Interviewer: The target, a WH2 domain-containing protein, has a mostly helical site where greasy side chains lie among charged ones. A binder has to cover that surface without stranding charges away from water.

Target sequence: MCKDEFVELVSEHAKLGLEDAERVSKSVLLTLRSRLTAVEVLELNDSLACDLEDLWDAGWLQKFASKLQSLRELDRSEFLEQIRQAADLKTTEDATIVTQIVFRILKSSIPKQEIEAMSKALPSDLREFWQAAEAI

Starting minibinder: SSRREIRRELKRLIREAQREIRDAGIDFDDFEDEDLDLDDDIDIMDLIDEVMTYLVSARKSIRRQSSSPAAKRVINSIKSRLNRVEELFRELV

Modelled complex:
């Protein structure tokens, strides 16, 4: 399962067109990436059955610019607001819904050991949000 | 640390990774066997970008081509250096 399948699942579950689903997927994954170390991002990407790098790989200068902006600890509401803005959504409630959908699909795509590794990598507020999203 | 010290550490990280890859007998077709141009005048953010790109590409290439114990040791060393690059980046800000 690869980028196209991932985006199709997001489109189906979020009831979005494919272009909107891809934008939402990129926004969620890029914002999640900003909360992880480079090694954690690489290990998550390694655990995927195929290449989702196109959804969240924006080059190293962009990754460092994003990382610089998120050097501050972000709580859940700041995380969701970043996603709302990046995905061009009207409300934080919409951002919550699409983030949960992307997290559920992501969890169904990675082994249990990596799901646990993500729980340990995330700050406690985001960790609870990640843990609450049940794999599809 | 000063910018000059950070530049020295970044250059050391990549040179040590290159030595470890060569010492392990790991050889890639076009995995940047070429010497990186680590000019003293390079902008520090450009240097970080080059070091990160090299380390990530090396890790990815080694993982694709080998699962030997030597390859795994080099991959683990590269992960440690990636963490160190991020630490140095945080010192700049």
């Amino acid at each position: 399962m690869c980028k196209d399948e991932f985006v199709e699942l997001v489109s189906e579950h979020a009831k979005l067109g494919l272009e909107d689903a891809e934008r939402v997927s990129k926004s969620v994954l890029l914002t999640l990436r900003s909360r992880l170390t480079a090694v954690e991002v690489l290990e998550l990407n390694d655990s995927l059955a195929c290449d989702l790098e196109d959804l969240w790989d924006a080059g190293w200068l962009q990754k460092f610019a994003s990382k610089l902006q998120s050097l501050r600890e972000l709580d859940r509401s700041e995380f969701l607001e970043q996603i709302r803005q990046a995905a061009d959504l009207k409300t934080t409630e919409d951002a919550t819904i699409v983030t949960q959908i992307v997290f559920r699909i992501l969890k169904s795509s990675i082994p249990k050991q990596e799901i646990e590794a993500m729980s340990k990598a995330l700050p406690s507020d985001l960790r609870e949000f990640w843990q609450a999203a049940e794999a599809i | 640390s000063s910018r000059r010290e950070i530049r020295r550490e970044l250059k050391r990280l990549i040179r040590e990774a290159q030595r470890e890859i060569r010492d392990a007998g790991i050889d890639f077709d076009d995995f940047e066997d070429e010497d990186l141009d680590l000019d003293d005048d390079i902008d520090i953010m450009d240097l970080i970008d080059e070091v990160m790109t090299y380390l990530v590409s090396a890790r990815k290439s080694i993982r694709r081509q080998s699962s030997s114990p030597a390859a795994k040791r080099v991959i683990n060393s590269i992960k440690s250096r990636l963490n160190r690059v991020e630490e140095l980046f945080r010192e700049l800000v």

Designer: Every structure and outcome here is a computed prediction, and no binding has been measured.

Interviewer: Arg90Phe replaces a residue in binder helix 3 that has no steady target contact. Would this candidate bind less well than the start?

Designer: No, it is predicted to bind better, and becomes the parent sequence for further changes. Phe90 rests against target Lys67 and Leu68, while binder Phe89 trades target Leu68 for Ala65. The new ring probably covers nonpolar surface that arginine leaves unused.

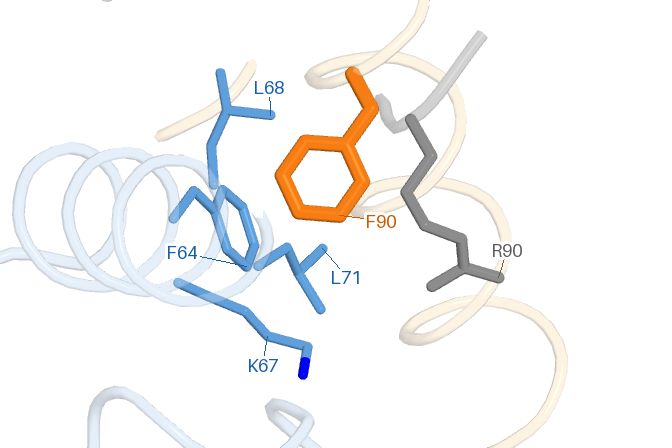
Arg90Phe near target Lys67 and Leu68, with the old side chain gray, the new one orange and target residues blue. Dashes in these pictures mark polar contacts in a single prediction; the text follows the consensus of the predictions, so the two can differ.

Interviewer: Binder loop residue Asp30 has no steady contact. In helix 3, Leu82 touches target Val39, and Asn83 grazes target Thr37 and Val39. Can I order Asp30Glu+Leu82Ile+Asn83Asp without losing binding?

Designer: Yes, predicted binding improves, and all three changes join the parent sequence. Their own contacts stay much the same, but binder Val85 and Phe90 now reach target Phe64. The helix may seat better, though no single change can be credited from this candidate.

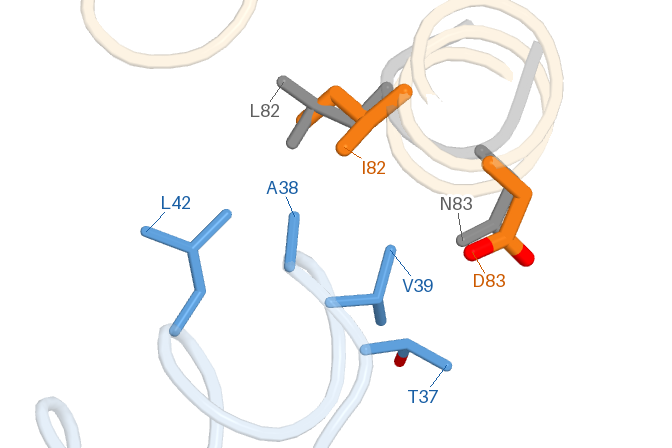
Leu82Ile+Asn83Asp near target Thr37, Ala38, Val39 and Leu42.

Interviewer: Phe89, in binder helix 3, lies against target Leu61, Phe64 and Ala65. Does Phe89Asp loosen the hold?

Designer: Yes, the modelled hold is far weaker, with no reliable bound arrangement. Burying a carboxylate in that greasy patch is probably costly.

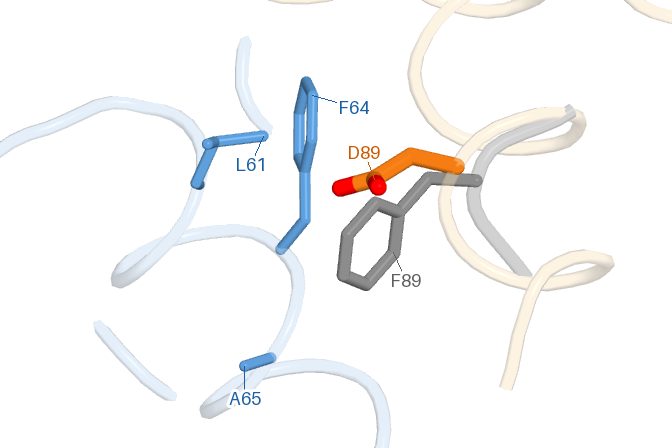
Phe89Asp overlaid on the parent pose, near target Leu61, Phe64 and Ala65.

Interviewer: Binder Asp83 only brushes target Thr37 and Val39. Would the reversion Asp83Asn bind less well than the parent sequence?

Designer: Yes, far less well in the prediction. Asn83 settles against target Val39 and the binder shifts, its Met45 and Asp49 losing target Leu61 and its Ile48 losing target Phe64. The local contacts don't explain so large an effect.

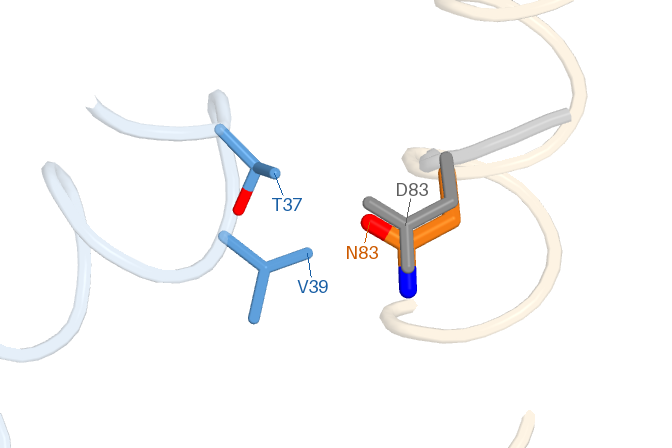
Asp83Asn near target Thr37 and Val39.

Interviewer: Asp29Pro+Phe31Glu+Asp83Ser changes that same position and two binder loop residues without steady contacts. Can I order it without losing binding?

Designer: Yes, predicted binding holds steady, though the parent sequence stays. Ser83 skims target Val39, binder Lys60 gains salt bridges to target Asp51 and Glu53, and binder Phe90 loses target Leu71. Position 83 may not need a charge, unless the other changes compensate.

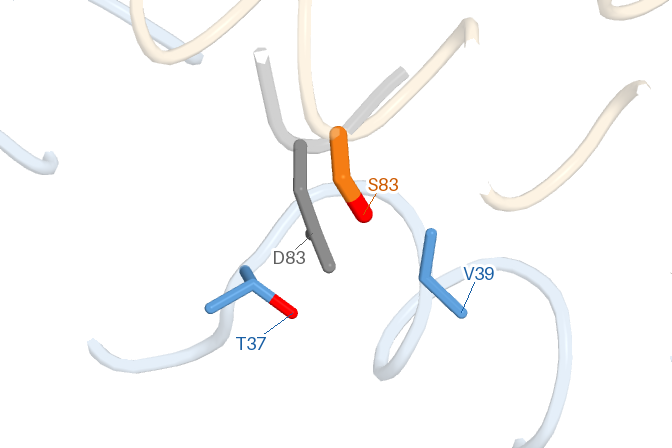
Asp83Ser near target Thr37 and Val39.

Interviewer: Glu86, in binder helix 3, touches target Thr37 and Phe64, hydrogen bonds to the target's Ala38 backbone, and forms a salt bridge with target Lys63. Does Glu86Leu reduce the hold?

Designer: Yes, the computed hold drops sharply, leaving the binder's placement uncertain. Leucine can make neither polar interaction, which is the likely cost.

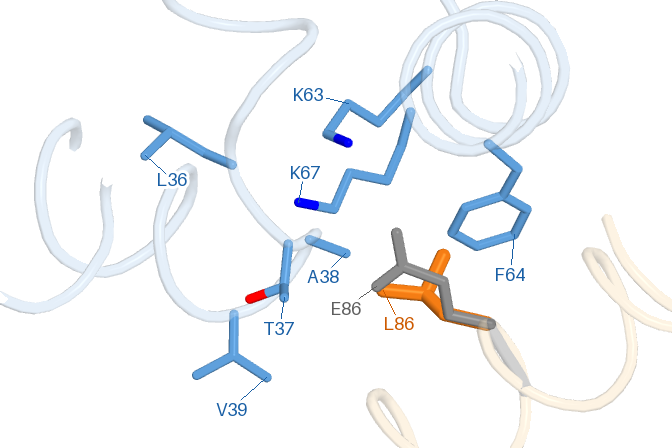
Glu86Leu overlaid on the parent pose, near target Thr37, Ala38, Lys63 and Phe64.

Interviewer: Arg63, in binder helix 2, pairs with target Asp46. Lys79, in helix 3, pairs with target Glu43 and touches target Val39. Would Arg63Tyr+Lys79Ile+Glu86Trp bind less well?

Designer: Yes, it is predicted to bind far less well, with no dependable pose. Removing three salt bridges is a plausible cause, but the changes can't be weighed separately here.

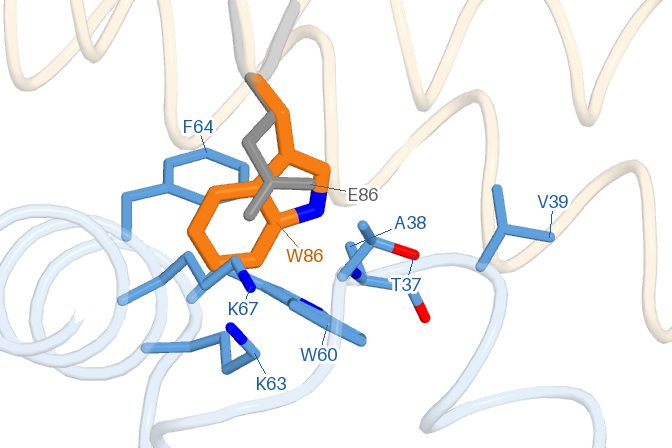
Glu86Trp overlaid on the parent pose, near target Thr37, Ala38, Lys63 and Phe64.

Interviewer: Val85, in binder helix 3, meets target Phe64. Can I order Val85Phe without losing binding?

Designer: No, expect a steep drop. No clear pose emerges, and I infer that the ring is too bulky for the space valine fills.

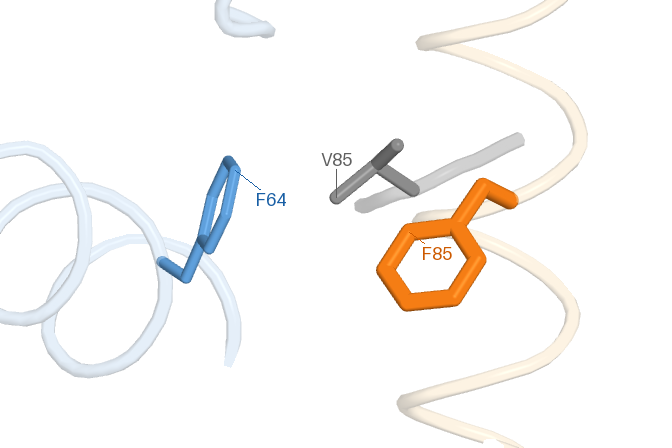
Val85Phe overlaid on the parent pose, near target Phe64.

Interviewer: Does Lys79Gln alone, at the binder's contact with target Val39 and Glu43, weaken the hold?

Designer: Yes, the predicted hold is much weaker, and the docking is uncertain. Glutamine is shorter and neutral, so the lost pairing with target Glu43 probably matters.

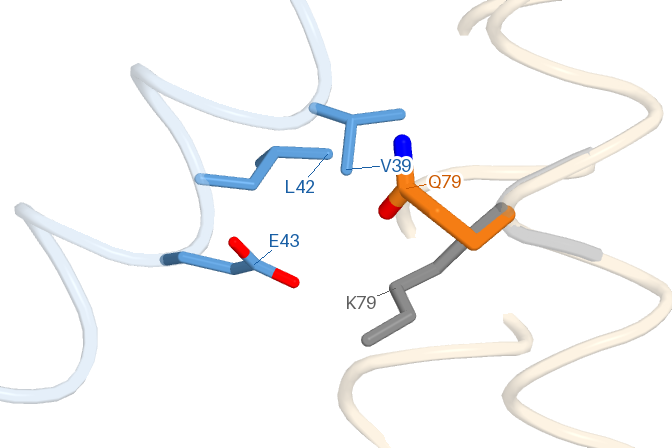
Lys79Gln overlaid on the parent pose, near target Val39, Leu42 and Glu43.

Interviewer: Binder Arg63 pairs with target Asp46, Asp83 sits at the rim, and Phe90 covers target Phe64, Lys67, Leu68 and Leu71. Is Arg63Glu+Asp83Glu+Phe90Pro safe to order?

Designer: No, predicted binding falls heavily, without a trustworthy pose. Glu63 may repel target Asp46, while proline removes the aromatic ring and may distort the helix.

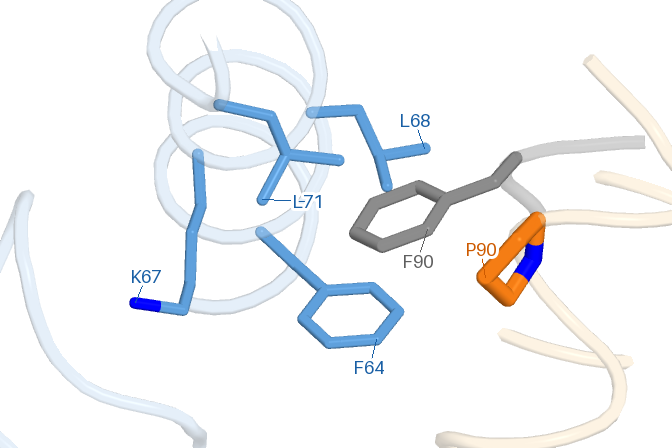
Phe90Pro near target Phe64, Lys67, Leu68 and Leu71.

Interviewer: Phe89Leu replaces the binder ring lying on target Leu61, Phe64 and Ala65. Would it bind less well?

Designer: Yes, less well in the prediction. Leu89 keeps target Leu61 and Ala65 but loses Phe64, and the binder shifts. Leucine costs less than aspartate, suggesting that greasiness helps but the ring's size and shape count too.

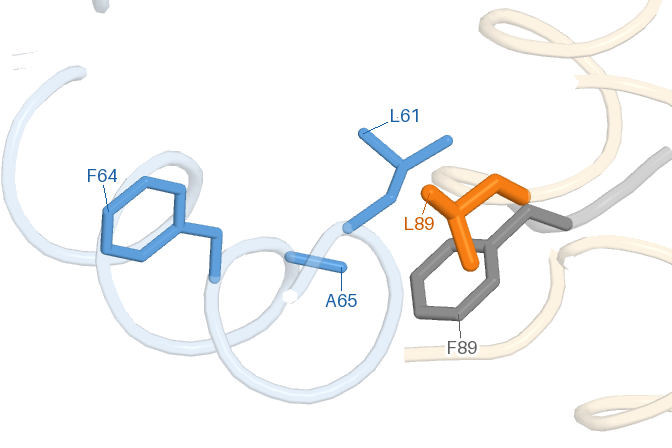
Phe89Leu near target Leu61, Phe64 and Ala65.

Interviewer: Asp49, in binder helix 2, leans on target Leu61. Does Asp49Phe reduce the hold?

Designer: Yes, the modelled hold is greatly reduced, with no settled placement. A ring beside leucine sounds compatible, so the contact doesn't explain this, though crowding is possible.

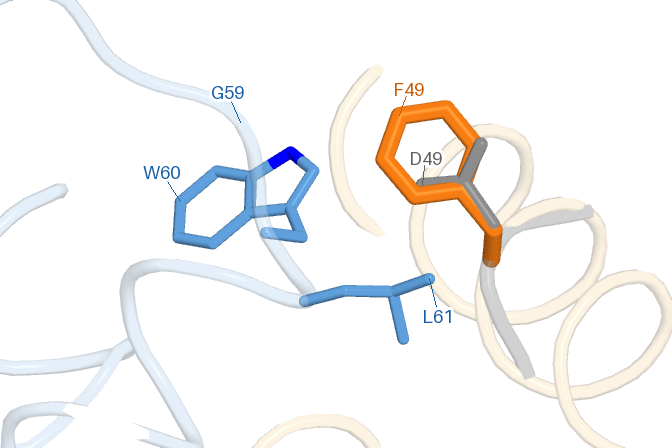
Asp49Phe overlaid on the parent pose, near target Gly59, Trp60 and Leu61.

Interviewer: Would Arg63Lys, at the binder's salt bridge to target Asp46, bind less well?

Designer: Yes, predicted binding is far poorer. The bridge survives, but the binder moves, its Met45 leaving target Leu61 and its Ile48 and Met52 leaving target Phe64. Keeping the charge apparently isn't enough.

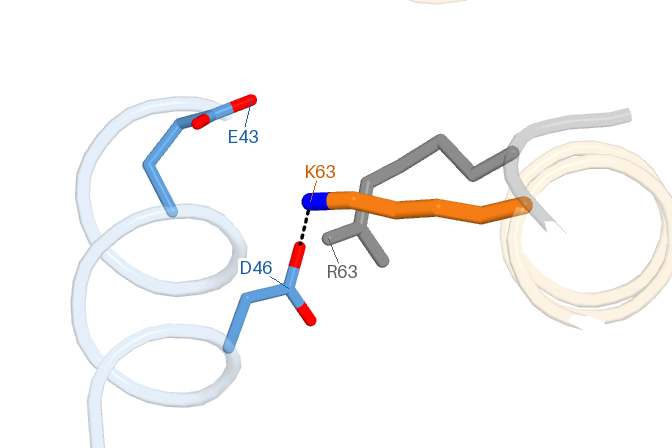
Arg63Lys near target Glu43 and Asp46.

Interviewer: Can I order Arg63Gln, at that same bridge, without losing binding?

Designer: Yes, binding is expected to hold steady, and the parent sequence stays. Gln63 hydrogen bonds to target Asp46, so a neutral partner seems sufficient. Geometry may matter more than charge, but these contacts don't establish why lysine fares so badly.

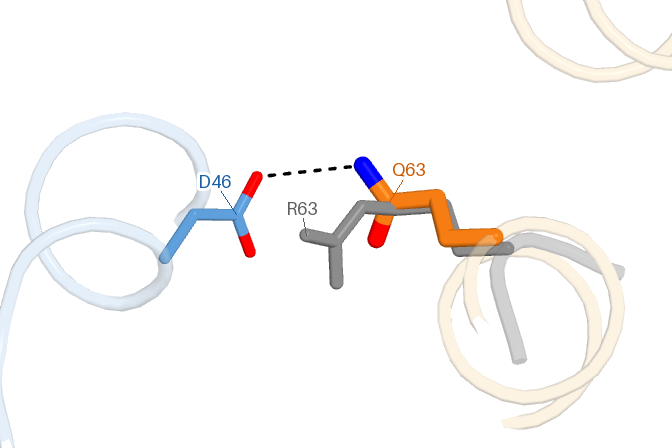
Arg63Gln near target Asp46.

Interviewer: Arg59, in binder helix 2, touches target Leu42 and pairs with target Asp46. Arg59Asp+Lys79Gln+Glu86Asp changes it along with the partners of target Glu43 and Lys63. Does the hold weaken?

Designer: Yes, severely in the prediction, and no pose is convincing. Lys79Gln is very damaging alone. Asp59 may also repel target Asp46, and Asp86 may fall short of its partners, but neither is isolated.

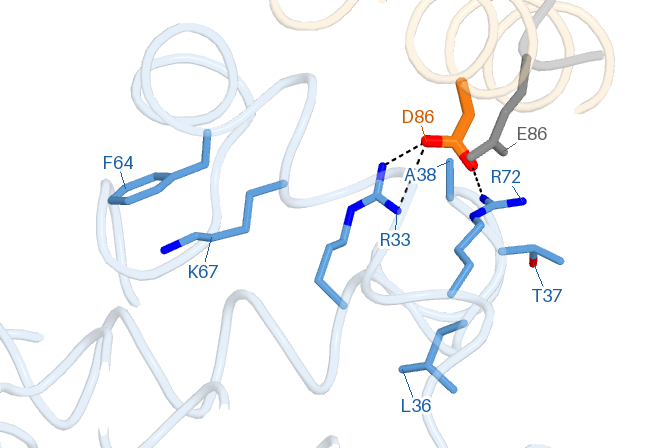
Glu86Asp near target Thr37, Ala38 and Phe64.

Interviewer: Would Asp83Ala, where the binder grazes target Thr37 and Val39, bind less well?

Designer: No, about as well by prediction, and the parent sequence is kept. Ala83 brushes target Val39. Binder Ile82 and Glu86 gain contact with target Leu42 and Ala38 respectively, while binder Phe90 loses target Leu71. The charge at 83 looks dispensable, so its loss can't explain the asparagine result.

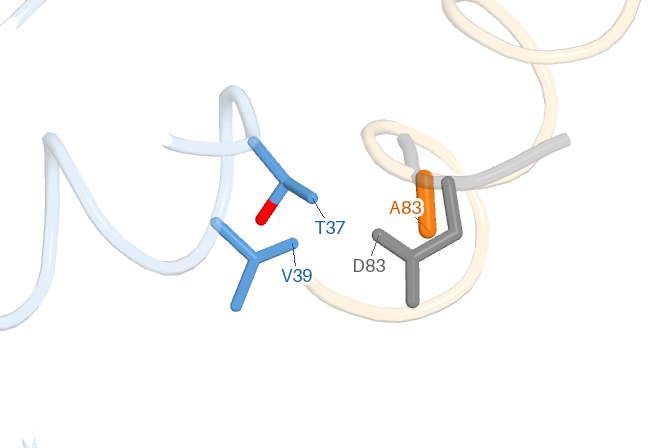
Asp83Ala near target Thr37 and Val39.

Interviewer: Binder Glu86 links to the target's Ala38 backbone and Lys63. Can I safely order Glu86Pro?

Designer: No, computed binding drops steeply, with no credible docking. Proline offers neither link and probably disturbs helix 3.

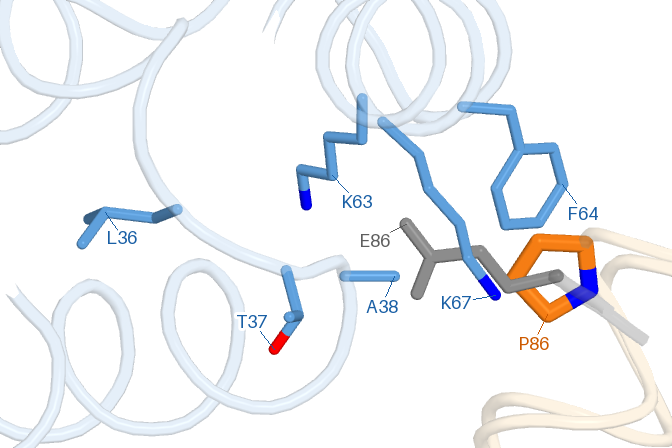
Glu86Pro near target Thr37, Ala38, Lys63 and Phe64.

Interviewer: Val56, in binder helix 2, touches target Leu42 and Trp60. Val56Ile+Lys79Glu+Asp83Asn also alters the partner of target Glu43 and the rim position. Does it reduce the hold?

Designer: Yes, the predicted hold is far weaker and the pose unresolved. Glu79 probably repels target Glu43, and Asp83Asn is costly alone, so Val56Ile can't be judged.

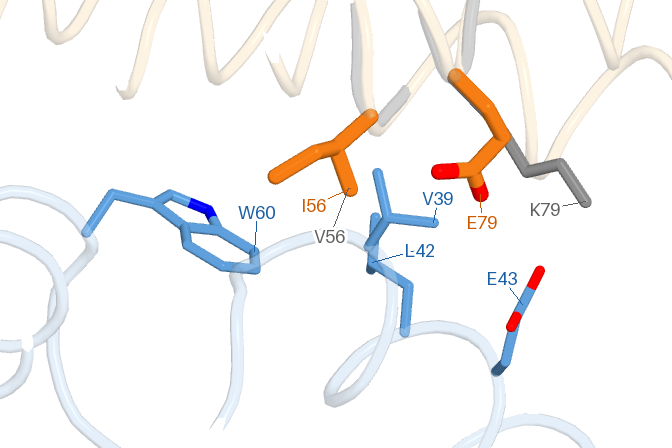
Val56Ile+Lys79Glu overlaid on the parent pose, near target Val39, Leu42, Glu43 and Trp60.

Interviewer: Met45, in binder helix 2, touches target Leu61. Binder Ile82 meets target Val39, and Phe89 covers target Leu61, Phe64 and Ala65. Would Met45Gln+Ile82Val+Phe89Val bind less well?

Designer: Yes, it is predicted to bind less well. In a shifted pose, Gln45 hydrogen bonds to the target's Gln62 backbone and Val82 touches target Ala38, Val39 and Leu42. Val89 only grazes target Trp60 and Ala65, and binder Ile48 loses target Leu61 and Phe64. Losing the ring may contribute, as with Phe89Leu.

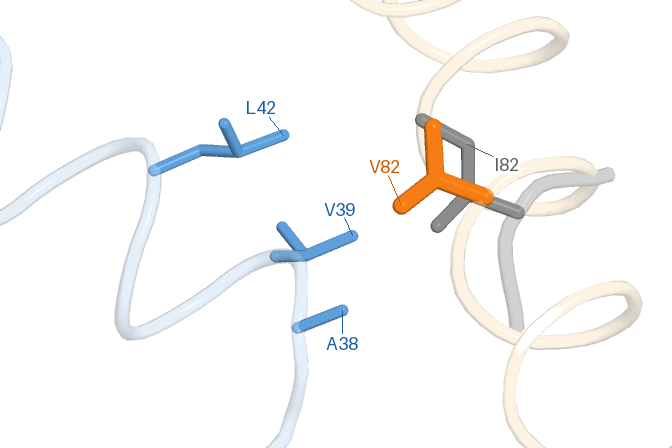
Ile82Val near target Ala38, Val39 and Leu42.

Interviewer: Which design comes out best?

Designer: The one carrying Asp30Glu+Leu82Ile+Asn83Asp+Arg90Phe, which is predicted to bind far better than the start and has a confidently modelled interface.

Its sequence: SSRREIRRELKRLIREAQREIRDAGIDFDEFEDEDLDLDDDIDIMDLIDEVMTYLVSARKSIRRQSSSPAAKRVINSIKSRIDRVEELFFELV

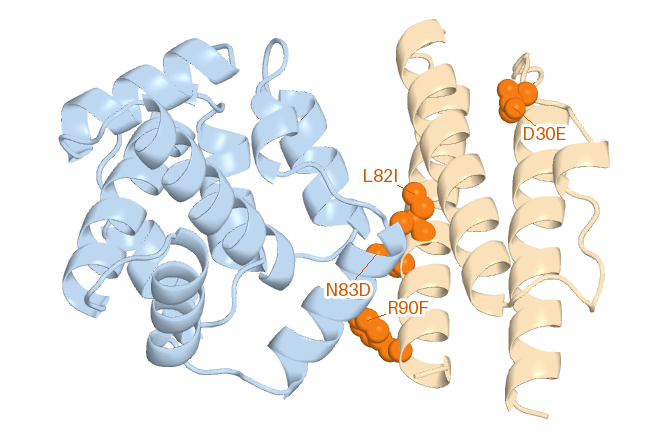
The final complex, with the target pale blue, the binder pale orange and side chains that differ from the start as orange spheres.

Interviewer: What does this target want from a binder?

Designer: The predictions favor phenylalanines at binder positions 89 and 90, covering the target's patch around Leu61, Phe64 and Leu68, with a compact valine at 85. Binder Met45, Ile48, Met52, Val56 and Ile82 supply further nonpolar contact, though none is changed alone.

Around that core, they favor binder Lys79 facing target Glu43, and binder Glu86 reaching the target's Ala38 backbone and Lys63. Target Asp46 is met by binder Arg59 and by either arginine or glutamine at 63. Binder position 83 accepts aspartate, alanine and apparently serine.

On the binder, the predictions argue against phenylalanine at 49 or 85, lysine at 63, asparagine at 83, a smaller or charged residue at 89, losing the charge at 79 or the polar links at 86, and proline in helix 3.